Target, a head-tail adaptor protein from an unclassified Sphingomonas (possibly one domain of it): MRAGRLDRQIGICKYGIVTNEGGDDVEGFAPALAVAAGIKHLPGAERLQSAENAAMAPTVFLIRWSPDLDPDAPTGINPKDRIEYPVASGRFLNVTSAIELGRRDTIEIAATGAAD

Starting binder, a 120-residue nanobody: QVQLQESGGGLVQAGGSLRLSCAASGSIFSINNMGWYRQAPGKQRELVAHSLSGSYAKYADSVKGRFTISRDNAKNTVYLQMNSLKPEDTAVYYCNANAFGGGVILRSYWGQGTQVTVSS

A model of the two together, with the target as the first chain:
């Protein structure tokens, strides 16, 4: 992976047992882990889709592989997690898939806007 | 499973400085992030600063430019340098870590807190 392709910052918000504003432990999202990311543009999707279908199309992020984020590990990125993009913006995308590309080189994360 | 130990709190005059430290120990697979929160009497706990990566941090607006968070990943330790302290910074400061301790579920861990009192 060439570092120059990772020209954005995203927040990876792991799902887990976190403390809410009232001090109680609840299931929820931890504070973002900021990582450098690139955005992969999906070819042809915007030509044939309505505005509603385009809004449902996944955003694809590319990040450097690391053992802490390895999608094949139980602790890695998985569809319970969400992406904050832009980082610190309060705008979230739900992870739909995460896969390793190459041999411990790149993780490809597909995420869609919150349907809620 | 993960224990957090704060140090460095105390009494200081307005305009002064303090440096807080927090070390994580115990059964640690990985620490996702570490940070500092504070709670003043009668108020809700609020974020002060969170180290989101080695060079990227998030700060509350009320402390930007005065507080600096840093992290030593080799020691699983986070620091908060607090400069130009004001009486409104008076609070119990809590260390937070979001980590995988002994299982596959990320959990929030908290220290017992350290009192910071800023006198006018």
């Amino acid at each position: 992976m060439r570092a120059g392709r990772l020209d954005r910052q995203i927040g990876i918000c792991k799902y887990g047992i976190v403390t809410n504003e009232g001090g109680d432990d609840v299931e929820g999202f931890a504070p973002a882990l900021a990582v450098a990311a690139g955005i992969k543009h999906l070819p042809g999707a915007e030509r044939l889709q309505s505005a509603e279908n385009a809004a449902m199309a996944p955003t694809v992020f590319l990040i450097r592989w690391s053992p802490d984020l390895d999608p094949d590990a139980p602790t890695g990125i998985n569809p319970k997690d969400r992406i904050e993009y832009p980082v610190a913006s309060g705008r979230f995308l739900n992870v739909t898939s995460a896969i390793e590309l190459g041999r411990r080189d790149t993780i490809e994360i597909a995420a869609t806007g919150a349907a809620d | 499973q993960v224990q957090l130990q704060e140090s460095g709190g105390g009494l200081v005059q307005a305009g002064g400085s303090l440096r807080l430290s927090c070390a994580a120990s115990g059964s640690i697979f990985s620490i996702n992030n570490m940070g500092w929160y504070r709670q003043a009497p009668g108020k809700q706990r609020e974020l002060v600063a969170h180290s989101l990566s080695g060079s990227y941090a998030k700060y509350a607006d009320s402390v930007k430019g005065r507080f600096t968070i840093s992290r030593d990943n080799a020691k699983n330790t986070v620091y908060l340098q607090m400069n130009s302290l004001k009486p409104e910074d008076t609070a119990v400061y809590y260390c937070n870590a979001n980590a995988f301790g002994g299982g596959v579920i990320l959990r929030s861990y908290w220290g017992q807190g350290t009192q910071v009192t800023v006198s006018s």

The site took in a target strand from Tyr15 to Thr19, Lys14 just before it, the stretch from Phe29 to Ala34, and a patch around Asp68, Pro74 and Thr75. The nanobody's CDR3 ran along the strand, with backbone hydrogen bonds from Leu106 and Ser108 to the target's Ile17. CDR1 and CDR2 met the target around Pro31 to Ala34, and CDR1 and CDR3 both reached its Thr75.

All structures and binding outcomes here were computed, and none was measured in an experiment. Numbering is sequential along each chain, with no antibody scheme applied. Every swap was in the binder and was made on the current lead, meaning the best design up to that point.

The first variant combined N33H in CDR1 with Y56F in CDR2. Asn33 had hydrogen-bonded to the backbone of the target's Pro31, and Tyr56 had rested against its Ala34 and Val87. Swapping in the pair was predicted to leave a much weaker binder. No reliable bound structure emerged. Histidine may have fitted poorly where a small amide met the backbone, or the tyrosine hydroxyl may have mattered, but the two effects could not be separated.

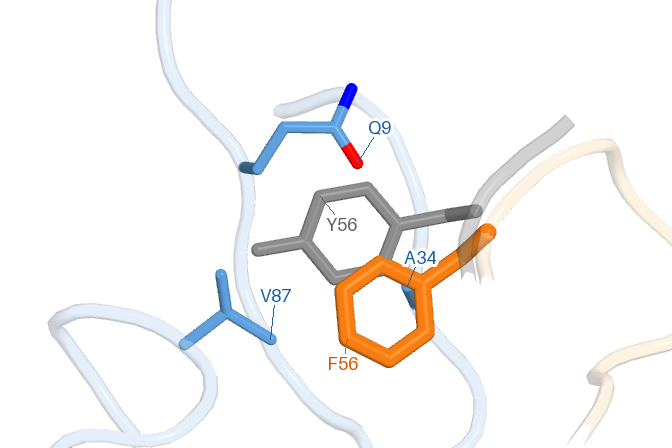
Y56F overlaid on the earlier design's pose near target Gln9, Ala34 and Val87, with the old side chain gray, the new one orange and target residues blue. Dashes in these pictures mark polar contacts in a single prediction; the text follows the consensus of the predictions, so the two can differ.

F100Y added a hydroxyl to a CDR3 ring that lay against the target's Lys14 and Thr75. The computed verdict was neutral for binding, so the starting design stayed the lead. Tyr100 kept Thr75 but not Lys14, and the binder's Val104 lost its own contact with Thr75. Either ring seemed acceptable in this setting.

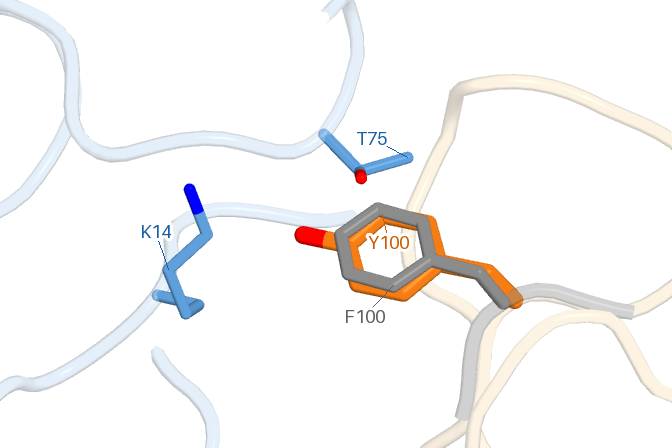
F100Y beside the target's Lys14 and Thr75.

Y56R came next, together with S108D in CDR3. Tyr56 had covered the target's Ala34 and Val87, while Ser108 had paired backbones with its Ile17 and touched Val18. In the prediction, this greatly destabilized the complex. There was no trustworthy pose to inspect. Each swap put a charge beside nonpolar target residues, so this variant alone could not assign the blame.

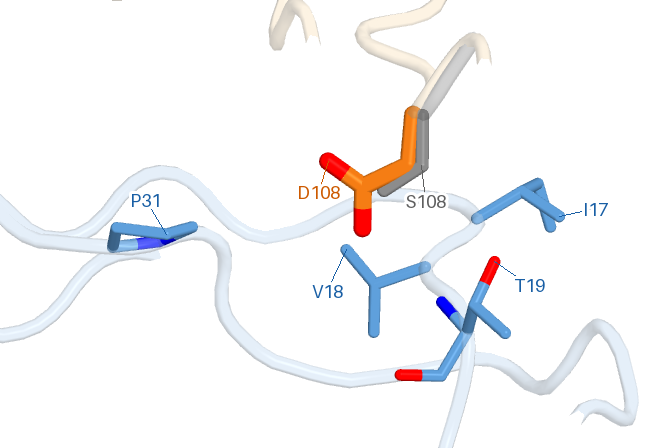
S108D overlaid on the earlier design's pose, with target Ile17, Val18, Thr19 and Pro31.

S108G removed the side chain from that same serine, the one facing the target's Ile17 and Val18. The binder carrying it underperformed the current lead in predicted binding, and its placement on the target became uncertain. Glycine can still make backbone hydrogen bonds, but it offers little to Val18 and makes the chain more flexible, which probably made strand pairing costlier.

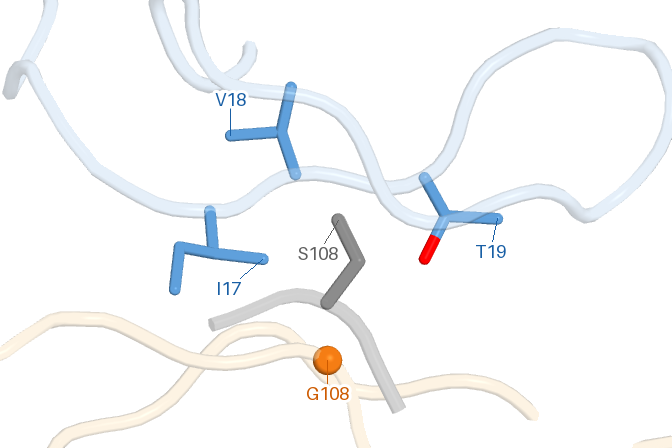
S108G next to target Ile17, Val18 and Thr19.

S108G was then paired with R107L. Arg107 had lain against the target's Ile17, right beside the backbone pairing made by Ser108. The two swaps were expected to give a far weaker binder, again without a dependable pose. The drop exceeded that for S108G alone, suggesting that branched leucine was a poor substitute for the long, charged arginine, at least next to a glycine.

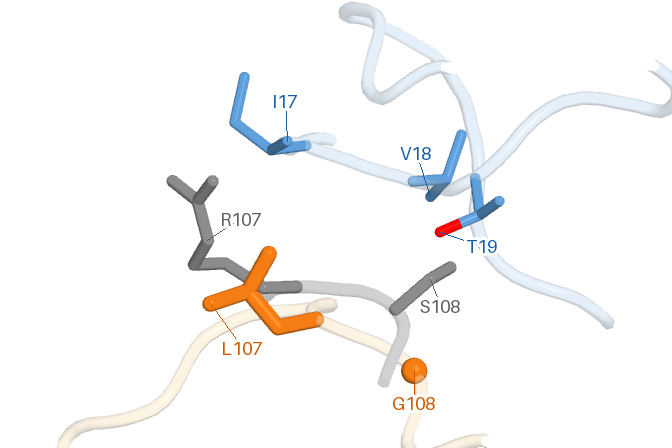
R107L and S108G along target Ile17, Val18 and Thr19.

Another variant joined N32H in CDR1 to S108D. Asn32 had touched the target's Leu33, and Ser108 its Ile17 and Val18. The modelled effect on binding was neutral, and neither swap was carried forward. His32 hydrogen-bonded to the target backbone at Ile12 and Pro31 and leaned on Lys14 and Leu33. Asp108 kept the serine's contacts and added hydrogen bonds to Thr19. The extra contacts brought no net gain, perhaps because polar groups must shed water to make them. Still, aspartate was tolerated here, which cast suspicion on Y56R in the earlier pair.

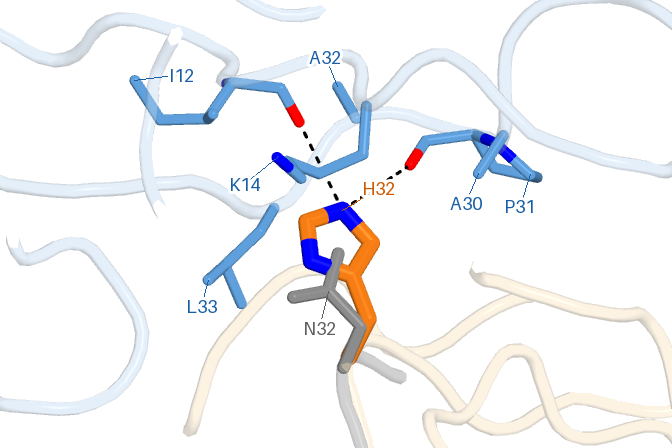
N32H among target Ile12, Lys14, Pro31 and Leu33.

N32H was also tried with its CDR1 neighbor S30R. Ser30 had only grazed the target's Asp68, and Asn32 had sat against its Leu33. This pair stabilized the predicted complex and became the current lead. Arg30 formed a salt bridge with Asp68 and hydrogen-bonded to Thr75 and to the backbone of both residues. His32 bonded to the target's Ile12 backbone and contacted Lys14 and Leu33, while the binder's Asn33 gained a bond to the target's Ala32 backbone. A long, positive side chain reaching an acid that serine could hardly touch was a plausible explanation, although S30R was never tested alone.

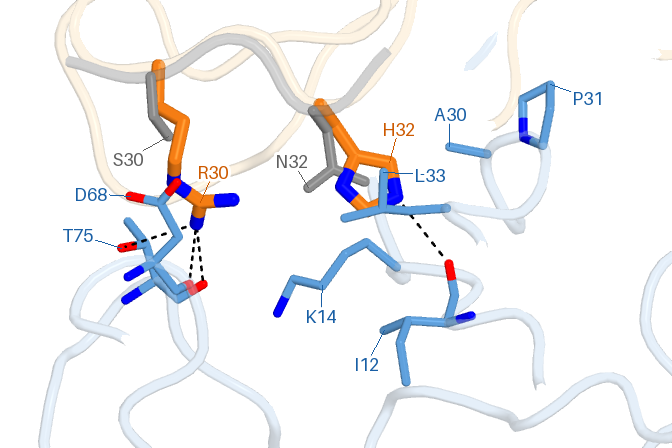
S30R and N32H with target Ile12, Lys14, Leu33, Asp68 and Thr75.

Y56R was then made by itself. In the new lead, Tyr56 rested on the target's Gln9 and Ala34. This variant fell far short of the lead in computed binding and gave no convincing pose. With the swap isolated, the likely reading was that this spot suited a flat tyrosine ring much better than a flexible, charged chain.

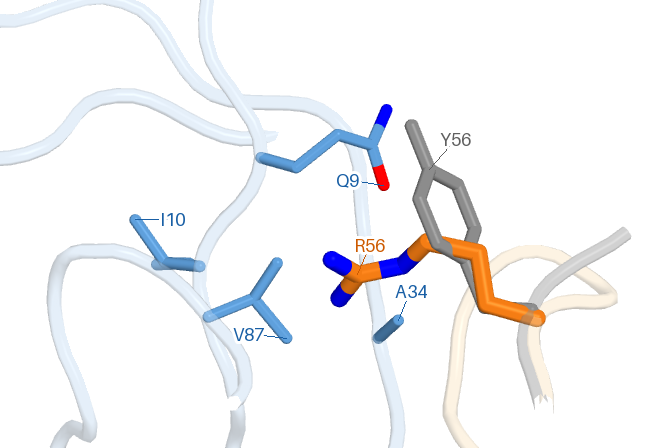
Y56R overlaid on the earlier design's pose near target Gln9, Ile10, Ala34 and Val87.

G103A added a methyl group to a CDR3 glycine that had no persistent contact with the target. Swapping it in left a weaker binder by prediction. Ala103 made no lasting contact either, so the interface did not explain the loss. The loop may have needed a backbone turn that only glycine adopts easily.

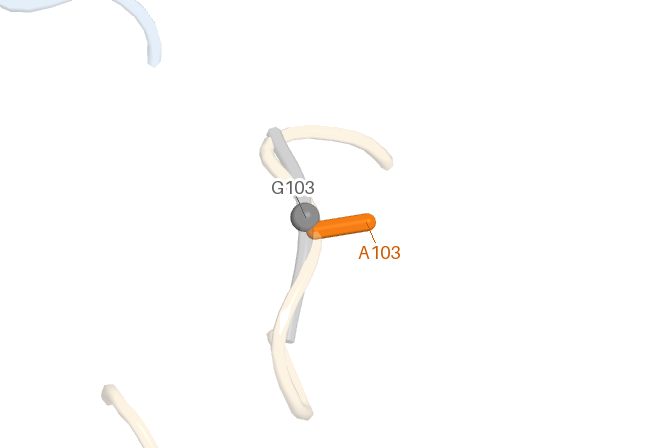
G103A, with no target residue near enough to draw.

L52R in CDR2 was combined with G103E. Leu52 had made a backbone hydrogen bond with the target's Ala34, and Gly103 had stayed clear of the target. The predicted verdict was strongly destabilizing, and no pose could be assigned with confidence. Losing the glycine may again have strained the loop, and arginine may have been unwelcome beside a largely nonpolar stretch of the target.

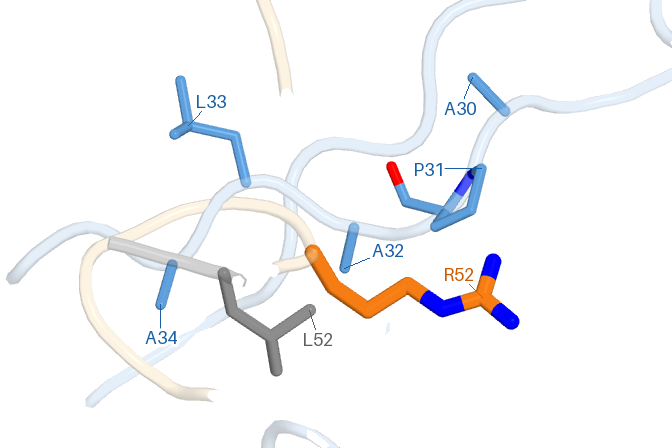
L52R overlaid on the earlier design's pose along target Ala30 to Ala34.

Two CDR3 swaps followed, N98F and S108E. Asn98 had touched only the target's Ala30. Ser108 had paired with its Ile17, contacted Val18 and, in this lead, bonded to the Thr19 backbone. The modelled complex was stabilized, and both swaps went into the new lead. Phe98 spread across the target's Val18, Phe29, Ala30 and Pro31, while Glu108 reproduced the serine's contacts. The binder's Leu52 picked up target Leu33, though His32 lost Ile12 and Leu33, and Asn33 lost its bond to Pro31. Covering a hydrophobic patch with an aromatic ring looked the likelier source of the gain, but this pair alone could not establish that.

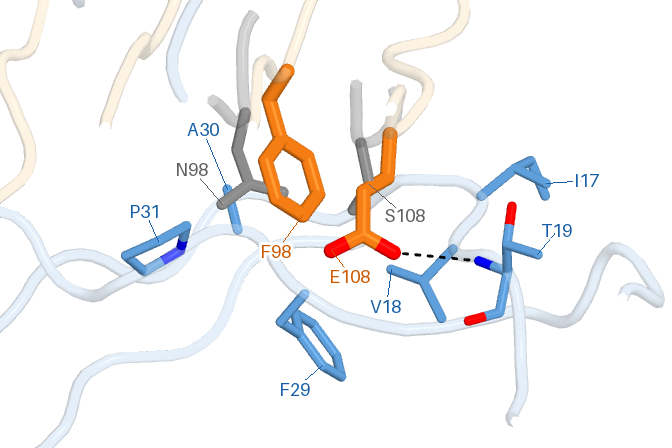
N98F and S108E with target Ile17, Val18, Thr19, Phe29, Ala30 and Pro31.

F29L in CDR1 was tried with I105F in CDR3. The binder's Phe29 had lain on the target's Thr75, and Ile105 had just brushed its Ile17. The variant roughly matched the current lead in predicted binding and was not kept. Leu29 scarcely reached Thr75, Phe105 only skimmed the target's Lys80, and the binder's Leu106 gained contact with target Lys14. Both positions seemed peripheral enough to accept another hydrophobic residue.

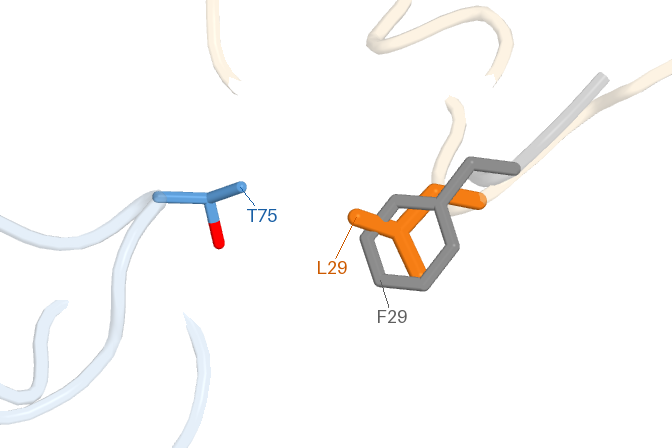
F29L beside the target's Thr75.

F100Y was then revisited on this lead, where Phe100 touched only the target's Thr75. The swap was predicted to make a stronger binder, and it was carried forward. Tyr100 still sat on Thr75 with no new hydrogen bond, and the binder's Leu52 lost target Leu33, so the contacts did not account for the gain. The same swap had been neutral on the starting design, suggesting that its value depended on the surrounding residues.

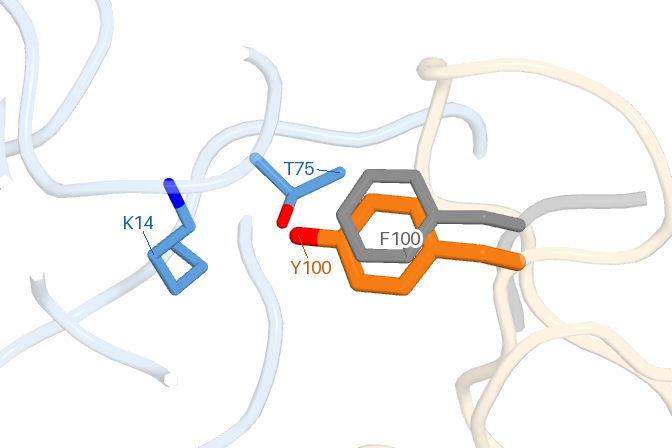
F100Y with target Lys14 and Thr75.

G54E in CDR2 came with V104Y in CDR3. Gly54 had no regular partner on the target, whereas Val104 had rested on its Pro74 and Thr75. The computed verdict was neutral, and the lead stood. Glu54 found no partner, Tyr104 covered the same two residues as valine, and the binder's Phe29 regained Thr75. The larger ring apparently had room there but little more to grip.

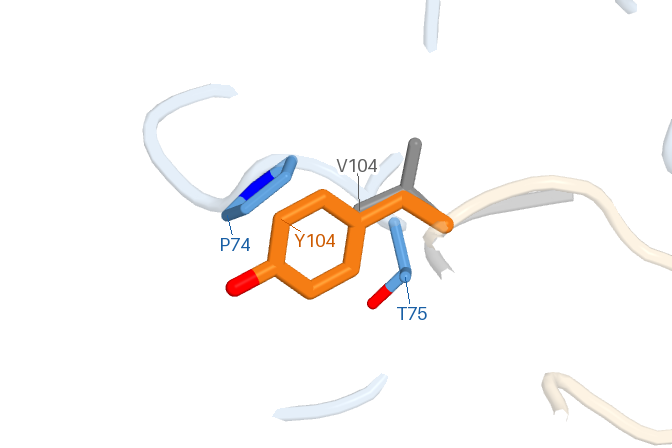
V104Y against target Pro74 and Thr75.

G54E was next paired with S55D. Neither Gly54 nor Ser55 had been in sustained contact with the target. The pair destabilized the predicted complex. Neither acid engaged the target, and the only addition was the binder's Leu52 touching target Pro31, so the contacts offered no explanation. Since G54E had been tolerated alongside V104Y, the aspartate or the two adjacent negative charges may have disturbed CDR2.

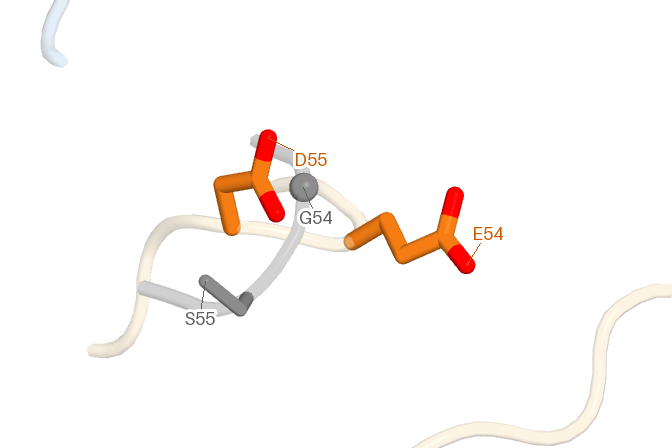
G54E and S55D, with no target residue close enough to show.

S55D was also combined with F98N, which restored the original asparagine. Ser55 had been off the interface, while Phe98 had covered the target's Val18, Ala30 and Pro31. This binder underperformed the current lead by a wide margin in the prediction. Asn98 held only Ala30, Asp55 still had no partner, and the binder's His32 regained target Leu33. The loss was larger than in the other S55D variant, supporting the idea that Phe98 mattered, though the aspartate may have contributed.

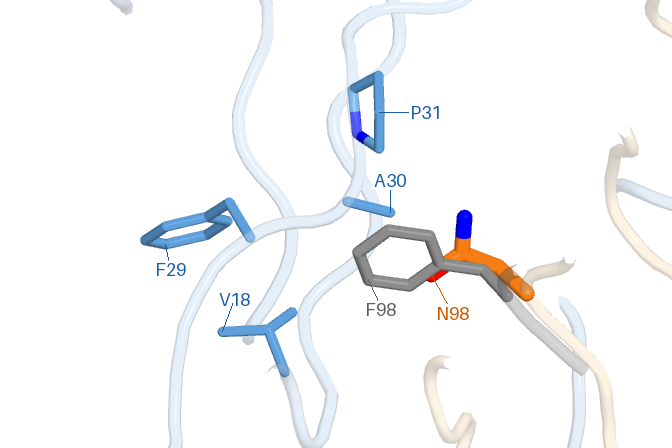
F98N facing target Val18, Phe29, Ala30 and Pro31.

S53Y in CDR2 was made together with I105L. Ser53 had nestled against the target's Leu33 and hydrogen-bonded to its Ala34 backbone, while Ile105 had made only glancing contact with its Ile17. These swaps were expected to leave a much weaker binder. The nanobody shifted on the target, Tyr53 had no consistent contact, and Arg30 lost its hydrogen bond to target Thr75, although Leu105 did settle against Ile17. Tyrosine was probably too bulky for a spot where serine had reached the backbone, but it was not tested separately.

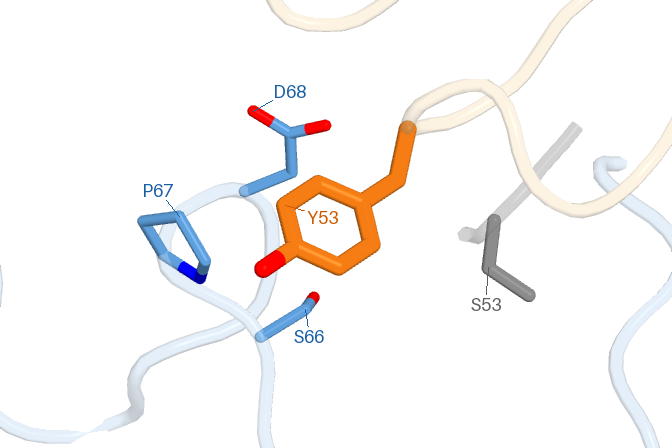
S53Y near target Ser66, Pro67 and Asp68, with the old binder overlaid on the new pose.

L52W was paired with Y100L. In this lead, Leu52 had lightly touched the target's Ala32, Leu33 and Ala34, and Tyr100 had lain on its Thr75. The predicted verdict was strongly destabilizing, with no credible pose. Tryptophan may have crowded the CDR2 edge of the interface, and leucine removed the ring that both phenylalanine and tyrosine had offered Thr75. Either could have been responsible.

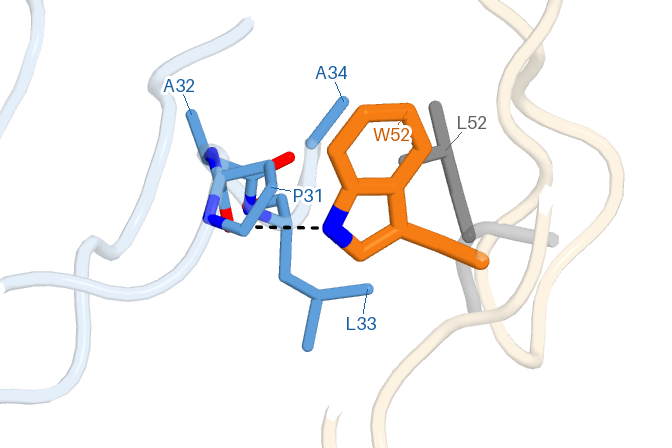
L52W beside target Pro31, Ala32, Leu33 and Ala34.

The best design overall carried S30R, N32H, N98F, F100Y and S108E. It was predicted to bind far better than the starting nanobody, with moderate confidence in the modelled interface.

Final sequence: QVQLQESGGGLVQAGGSLRLSCAASGSIFRIHNMGWYRQAPGKQRELVAHSLSGSYAKYADSVKGRFTISRDNAKNTVYLQMNSLKPEDTAVYYCNAFAYGGGVILREYWGQGTQVTVSS

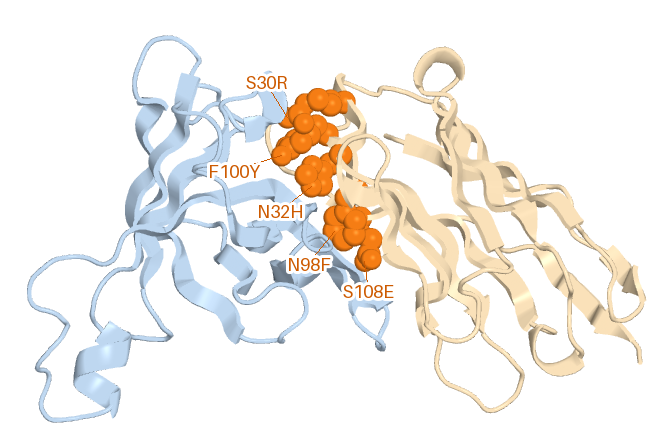
The whole final complex, with the target pale blue, the binder pale orange and side chains that differ from the start as orange spheres.

For this target, the predictions favored a CDR3 that paired its backbone with Ile17 through binder positions 106 and 108. Serine, aspartate and glutamate were all accommodated at 108, and Arg107 lay on the target's Ile17 and formed a salt bridge with its Asp25 in the final model. Around that pairing, they favored an aromatic ring at 98 over the target's Val18, Ala30 and Pro31, another at 100 on its Thr75, preferably tyrosine in the later background, and valine or tyrosine at 104 on its Pro74 and Thr75. In CDR1, the preferred combination was Arg30 reaching the target's Asp68 with His32 against its Lys14. In CDR2, it was a small hydrogen-bonding serine at 53 against the target's Leu33 and Ala34, with Leu52 and Tyr56 left in place.

The clearest things to avoid, each predicted to weaken binding as a single swap, were arginine at 56, glycine at 108 and alanine in place of Gly103. Bulky or charged replacements at 52, tyrosine at 53, aspartate at 55, histidine at 33, phenylalanine at 56 and leucine at 100 or 107 were also disfavored, but only in pairs, so those warnings were less certain.